Client: The target is alkyl hydroperoxide reductase E: MTSPTSTTQPSSPLAPGDTAPDFTLKDQNGQDTSLAQFRGDKNVVLVFYPFAFSGICTGELCEIRDNLGAFVDADVQVLAISCDHMFSQRAWADKEGYFFPLLSDFWPHGAVSRAFGVFHESAGAPIRGTFLVDRDGVIRWSLVNDIGQARDFSGYHEALAALR

The starting minibinder is: GKYIEFEFEFKSEEEAEIQYYMLGNPLSKHYYPPEVELDGKIVRVRLEVDYPKEAIREWIKLFSKSKDKDDQIFVKNMKKILKKLEANQ

A model of the two together, with the target as the first chain:
């Protein structure tokens, strides 16, 4: 009897040099989005966050929104990921004007966050992991903060410039 | 019998809507989120008496240093929920 292949959760966050695991999640508009769809086309910045509407998360995603032109110049797709249901993410995106995808890691709950080593089991939500994934699917830069510590995106721009 | 209930009144409909989404977030793969209802400036919350207090304590701890108004309101309300859960053991 063959068992289904189980997902192995790393014991720590993925790091530069690791291959980013693929996934397919719904965005806030109900559209399927996979990491693999950007292979050979765009670099991807994955932004894991604890949950929609929190003040810390709002400040972080507003910074991305307000600097979106820099991301587009670098041929980068932003994908923000939380365990919220897509309706909560849609309501939040509408309120704040986020036009980049907010992906729902709702079911199986936190499976993608676990695959990247950024799921906080007792809180039931992602920690603030940020991963710059190149066109070959390799993590080239990362920043991982605890749930209560806002991330600083200044290092992201340096890392992206190094990929050019 | 197996539920506790809260009614939170907020200063504005916008504040209530923000807290409605924050209080309804899933906190554990083993439990459904609290049942929440938004009615103008009021958010009604219903959750099982065995809802995981550890998850609530973790959120309070992690957000207690935030200076953001909405986070502070969330923490205050999560403390009220925790206190009532502890009283219903």

Consultant: All structures and binding effects here are computed predictions, not measurements.

Client: How do K to S at position 29 and W to M at position 59 of the binder look for binding?

Consultant: Unremarkable, with predicted binding about unchanged. W59, in the binder's second helix, lies against target P50, F51, A123, A125 and I147 and hydrogen-bonds to the A123 backbone. Methionine keeps only F51, while S29 just grazes target H109, where lysine rested. The contacts don't explain why these losses cost so little. The starting design remains the template, the best so far on which edits are made.

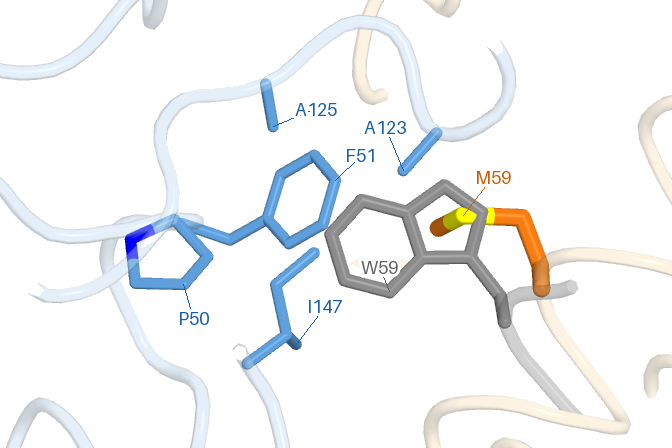
W to M at position 59 beside target P50, F51 and A123, with the old side chain gray, the new one orange and target residues blue. Each close-up shows one of several predicted models, with close polar atoms joined by dashes; the text follows the consensus of the predictions, so the two can differ.

Client: Is the variant with E to R at position 14 and W to F at position 59 an improvement over the template?

Consultant: No, it's a large predicted step backward, with no reliable placement on the target. Binder E14 forms a salt bridge with target K95, which arginine would plausibly repel, and phenylalanine lacks tryptophan's hydrogen-bond donor. Either edit could be responsible.

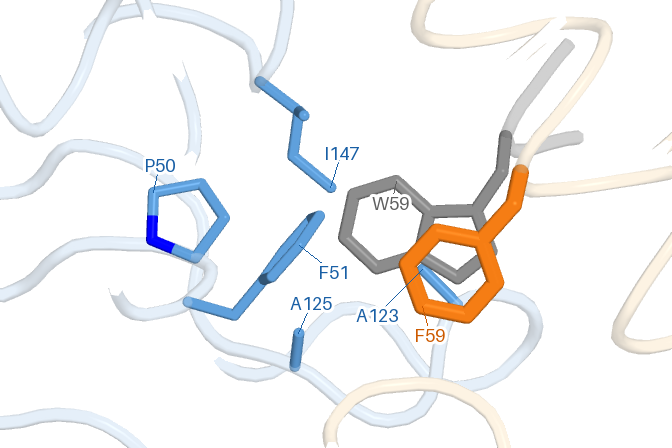
W to F at position 59, near target F51, A123 and I147.

Client: Are E to D at position 14 and P to A at position 26 neutral for binding?

Consultant: No, they're predicted to be beneficial. D14 keeps the salt bridge to target K95. A26 gives up proline's contacts with target F106 and H109, but neighboring binder N25 gains a hydrogen bond to the target's A52 backbone and contact with D84, and binder K29 reaches target G124. Removing a proline may relax the first helix, though neither edit is tested alone. Both enter the template.

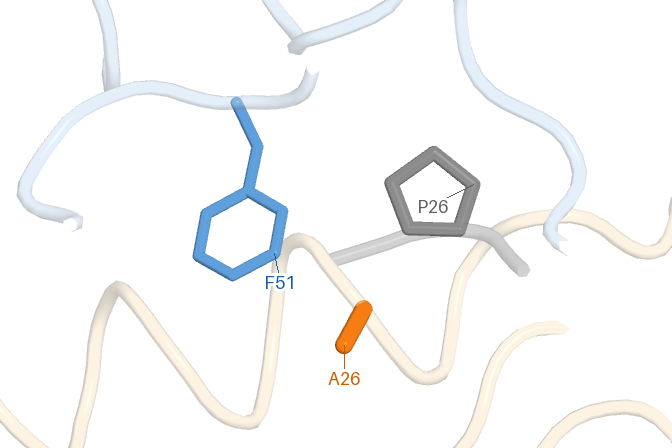
P to A at position 26 near target F51, with the old binder laid onto the new pose.

Client: What is the impact of S to H at position 28 and L to W at position 62 on binding strength?

Consultant: Predicted strength falls sharply, and the binding mode becomes uncertain. In the template, S28 only brushes target F106 and H109, while L62 leans on target I147. Both replacements are bulkier, so crowding at either site is plausible.

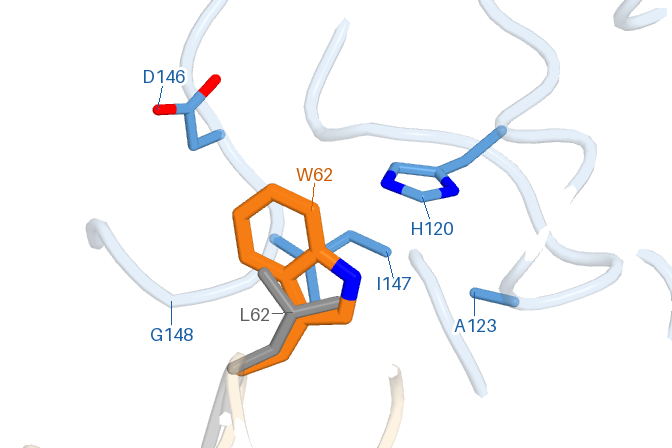
L to W at position 62, overlaid on the earlier pose beside target H120 and I147.

Client: How do A to N at position 55 and W to M at position 59 look?

Consultant: Unremarkable, with modelled binding much the same. Alanine skims target S122, whereas asparagine hydrogen-bonds to the target's A123 backbone, perhaps replacing the bond tryptophan made. M59 keeps target F51 and A123 but loses P50 and A125. Neither edit is kept.

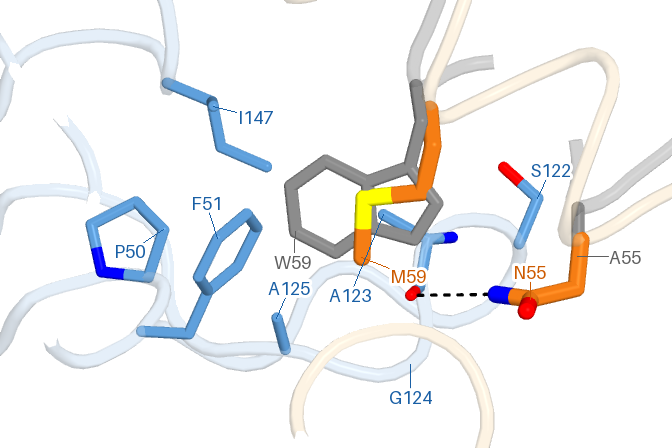
A to N at position 55 and W to M at position 59, near target F51, S122 and A123.

Client: Is D to A at position 68 an improvement?

Consultant: No, it's predicted to be a major setback. D68, in a binder loop, sits against target G55, and alanine makes no lasting contact. The binder shifts, its D14 and I18 losing target K95 and its Y21 losing target S88. G55 lies at the start of a helix, where a negative charge is often favorable, so aspartate may anchor the whole pose.

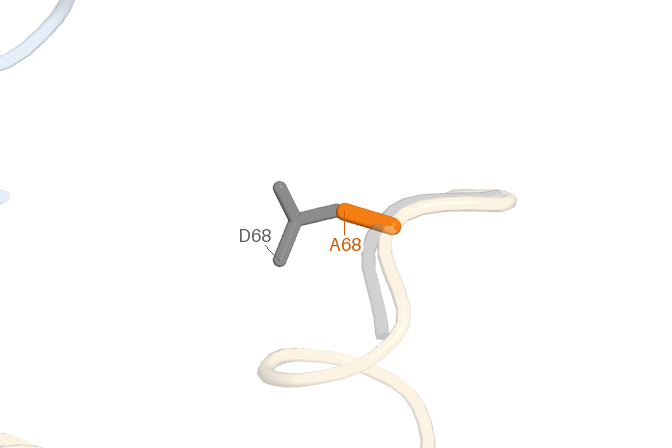
D to A at position 68, with the old binder laid onto the new pose and no target residue close enough to draw.

Client: Are F to V at position 63 and D to Y at position 71 neutral?

Consultant: No, they're predicted to be severely detrimental, leaving no trustworthy complex. F63 covers target F51, S54 and I147, and D71 hydrogen-bonds to the target's G55 backbone. Valine probably leaves a gap, and tyrosine is a poor substitute for a compact carboxylate, but their effects can't be separated.

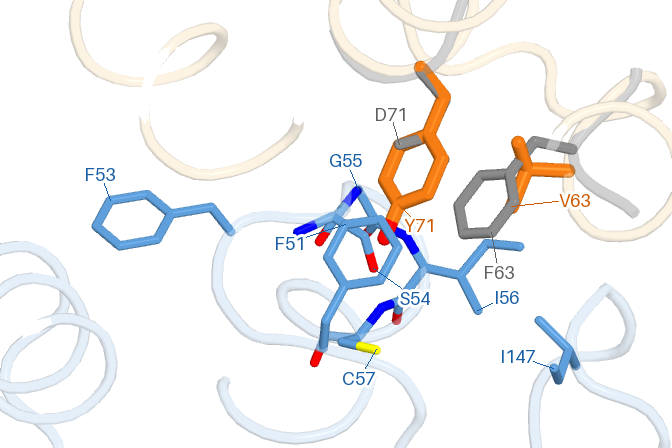
F to V at position 63 and D to Y at position 71, overlaid on the earlier pose near target F51, G55 and I147.

Client: Identify the impact of W to L at position 59 and D to E at position 71.

Consultant: Expected binding strength drops steeply, with no dependable pose. The template's W59 spans the target patch around F51 and A123, which leucine may underfill. Glutamate keeps D71's charge but may be too long for its bond to target G55. Either could contribute.

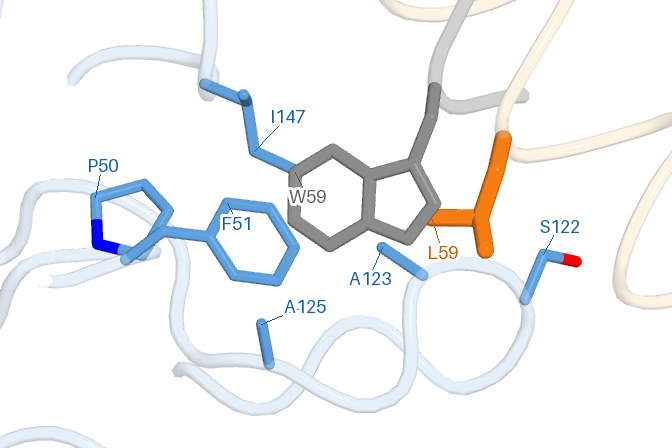
W to L at position 59, near target P50, F51 and A123.

Client: How do I to T at position 18 and K to Q at position 29 look?

Consultant: Unremarkable, with computed binding about level. T18 trades isoleucine's contacts with target F53 and K95 for a hydrogen bond to K95. Q29 keeps target G124 and adds hydrogen bonding to H109, while binder W59 loses its bond to target A123. New polar contacts may gain little because they replace bonds to water. The template stands.

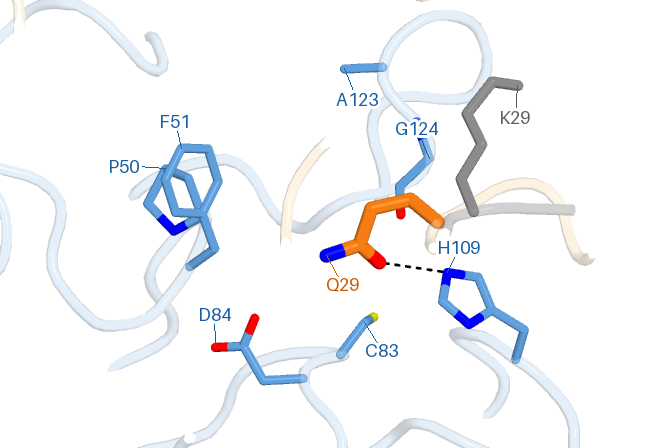
K to Q at position 29, near target H109 and G124.

Client: Does the variant with Q to I at position 19 and W to M at position 59 improve on the template?

Consultant: No, it's predicted to be on par. Neither residue at position 19 steadily engages the target. M59 again holds target F51 and A123 while losing P50 and A125, suggesting that a flexible nonpolar side chain suffices here.

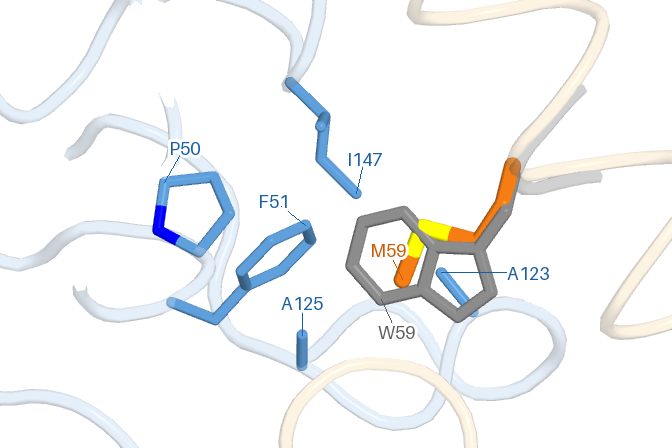
W to M at position 59, near target F51, A123 and A125.

Client: Are Y to R at position 21 and E to Q at position 54 neutral?

Consultant: No, they're detrimental in the prediction. Y21, in the first helix, rests against target F53, S88 and A91, while arginine retains only F53. Position 54 loses just a glancing contact with target S122. Binder K29 gains a salt bridge to target D84, but hydrogen bonds to target H120 and A123 disappear. Losing the aromatic ring seems the likelier cause, though it isn't isolated.

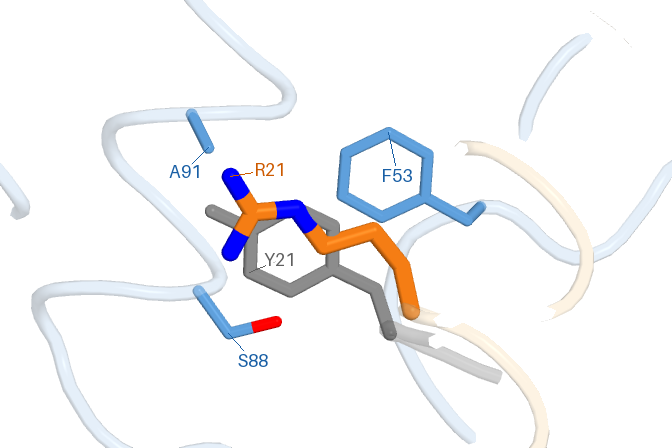
Y to R at position 21, near target F53, S88 and A91.

Client: What does P to E at position 33 do to binding strength?

Consultant: Predicted strength increases. Neither residue at this loop position has a steady target partner. Elsewhere, binder A26 gains target F51 and binder E58 loses its hydrogen bond to target H120, so the contacts offer no clear explanation. E33 joins the template.

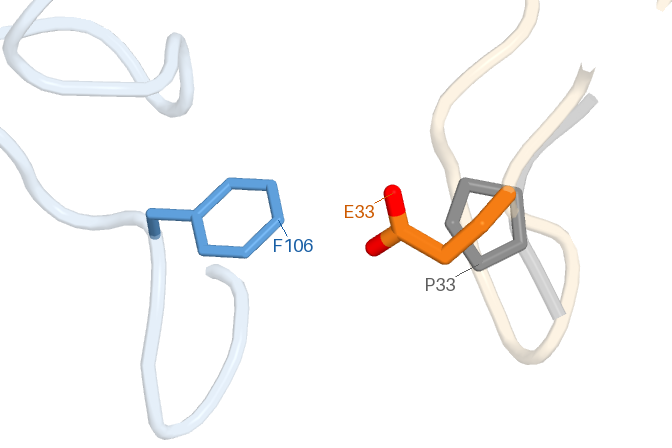
P to E at position 33, with target F106.

Client: How does D to A at position 71 look?

Consultant: Very poor; predicted binding deteriorates greatly. Alanine cannot make aspartate's hydrogen bond to the target's G55 backbone. Binder D68 also loses G55, and binder A26 and W59 lose target F51 and P50, respectively. This lone edit suggests that D71, in the third helix, steadies the wider interface.

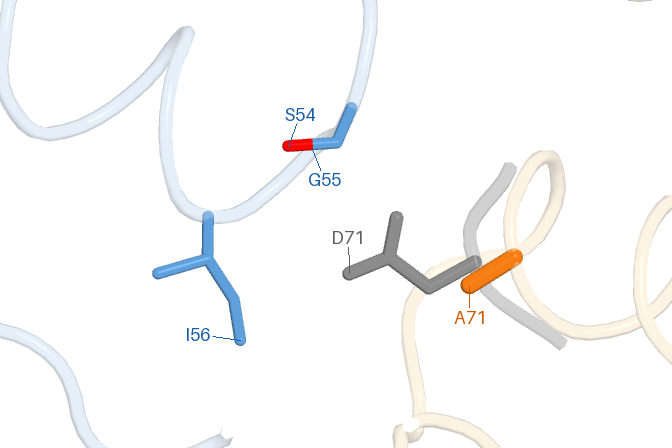
D to A at position 71, near target S54, G55 and I56.

Client: Is the variant with H to Q at position 30 and L to S at position 62 an improvement?

Consultant: Yes, a large predicted improvement. Q30 settles against target H109, which histidine only brushed. S62 keeps leucine's contact with target I147 but drops H120, and binder W59 loses its hydrogen bond to target A123. A better loop fit or less crowding at position 62 could explain the gain. Both edits enter the template.

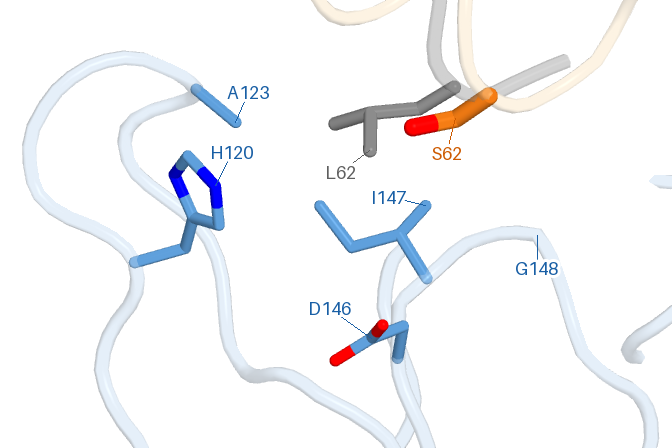
L to S at position 62, near target H120 and I147.

Client: Are E to K at position 33 and E to M at position 58 neutral?

Consultant: No, they're expected to weaken binding. K33 loses glutamate's faint contacts with target H85 and F106. M58 keeps target H120 and A123 and adds I147, while binder K29 loses target G124. Both edits remove a negative charge, which may matter more than the added nonpolar contact.

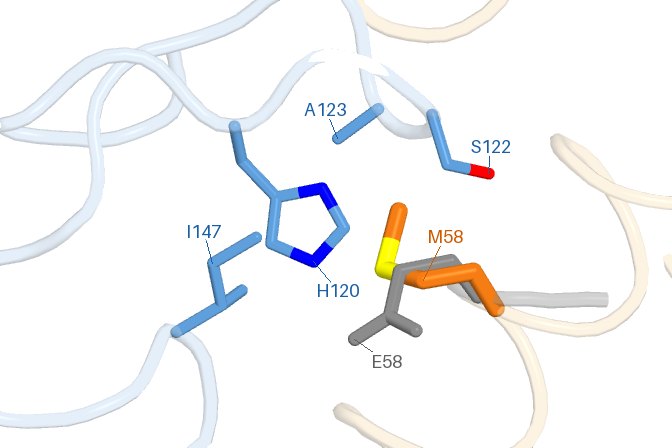
E to M at position 58, near target H120, A123 and I147.

Client: Identify the impact of S to M at position 62.

Consultant: Modelled binding strength decreases. Serine touches target I147, and methionine reaches H120 as well, as leucine did. Together with the leucine and tryptophan results, this suggests that the site prefers a small or polar residue to extra bulk. S62 stays.

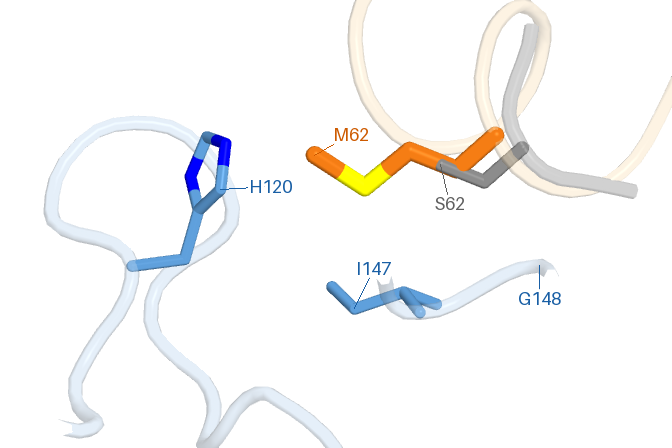
S to M at position 62, near target H120, I147 and G148.

Client: Which design is best overall?

Consultant: The one carrying E to D at position 14, P to A at 26, H to Q at 30, P to E at 33 and L to S at 62. It has a confidently modelled interface and is predicted to bind far better than the start: GKYIEFEFEFKSEDEAEIQYYMLGNALSKQYYEPEVELDGKIVRVRLEVDYPKEAIREWIKSFSKSKDKDDQIFVKNMKKILKKLEANQ

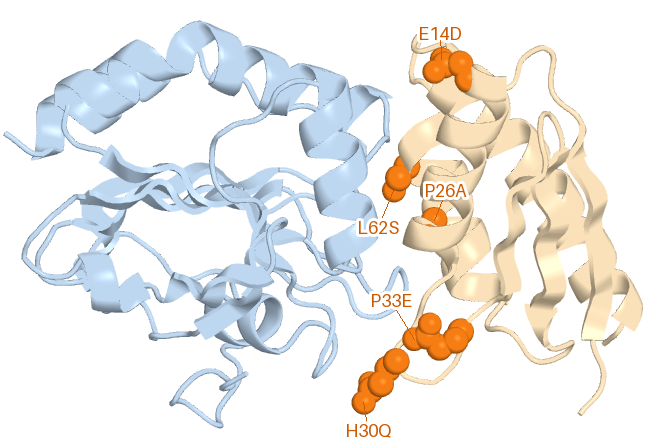
The final complex, with the target pale blue, the binder pale orange and side chains that differ from the start as orange spheres.

Client: What does this target want from a binder?

Consultant: The predictions favor nonpolar cover over target F51, supplied by binder M22, A26, W59, F63 and F74, with methionine tolerated at 59. They strongly favor aspartates at binder positions 68 and 71, beside target G55. Less certainly, since the edits come in pairs, they favor an acid at 14 facing target K95, an aromatic ring at 21 against target F53, and glutamine at 30 against target H109.

They also prefer serine at binder position 62 and glutamate over proline at 33. They argue against bulk at 62, trimming either anchoring aspartate to alanine, and assuming that extra contacts mean a better design.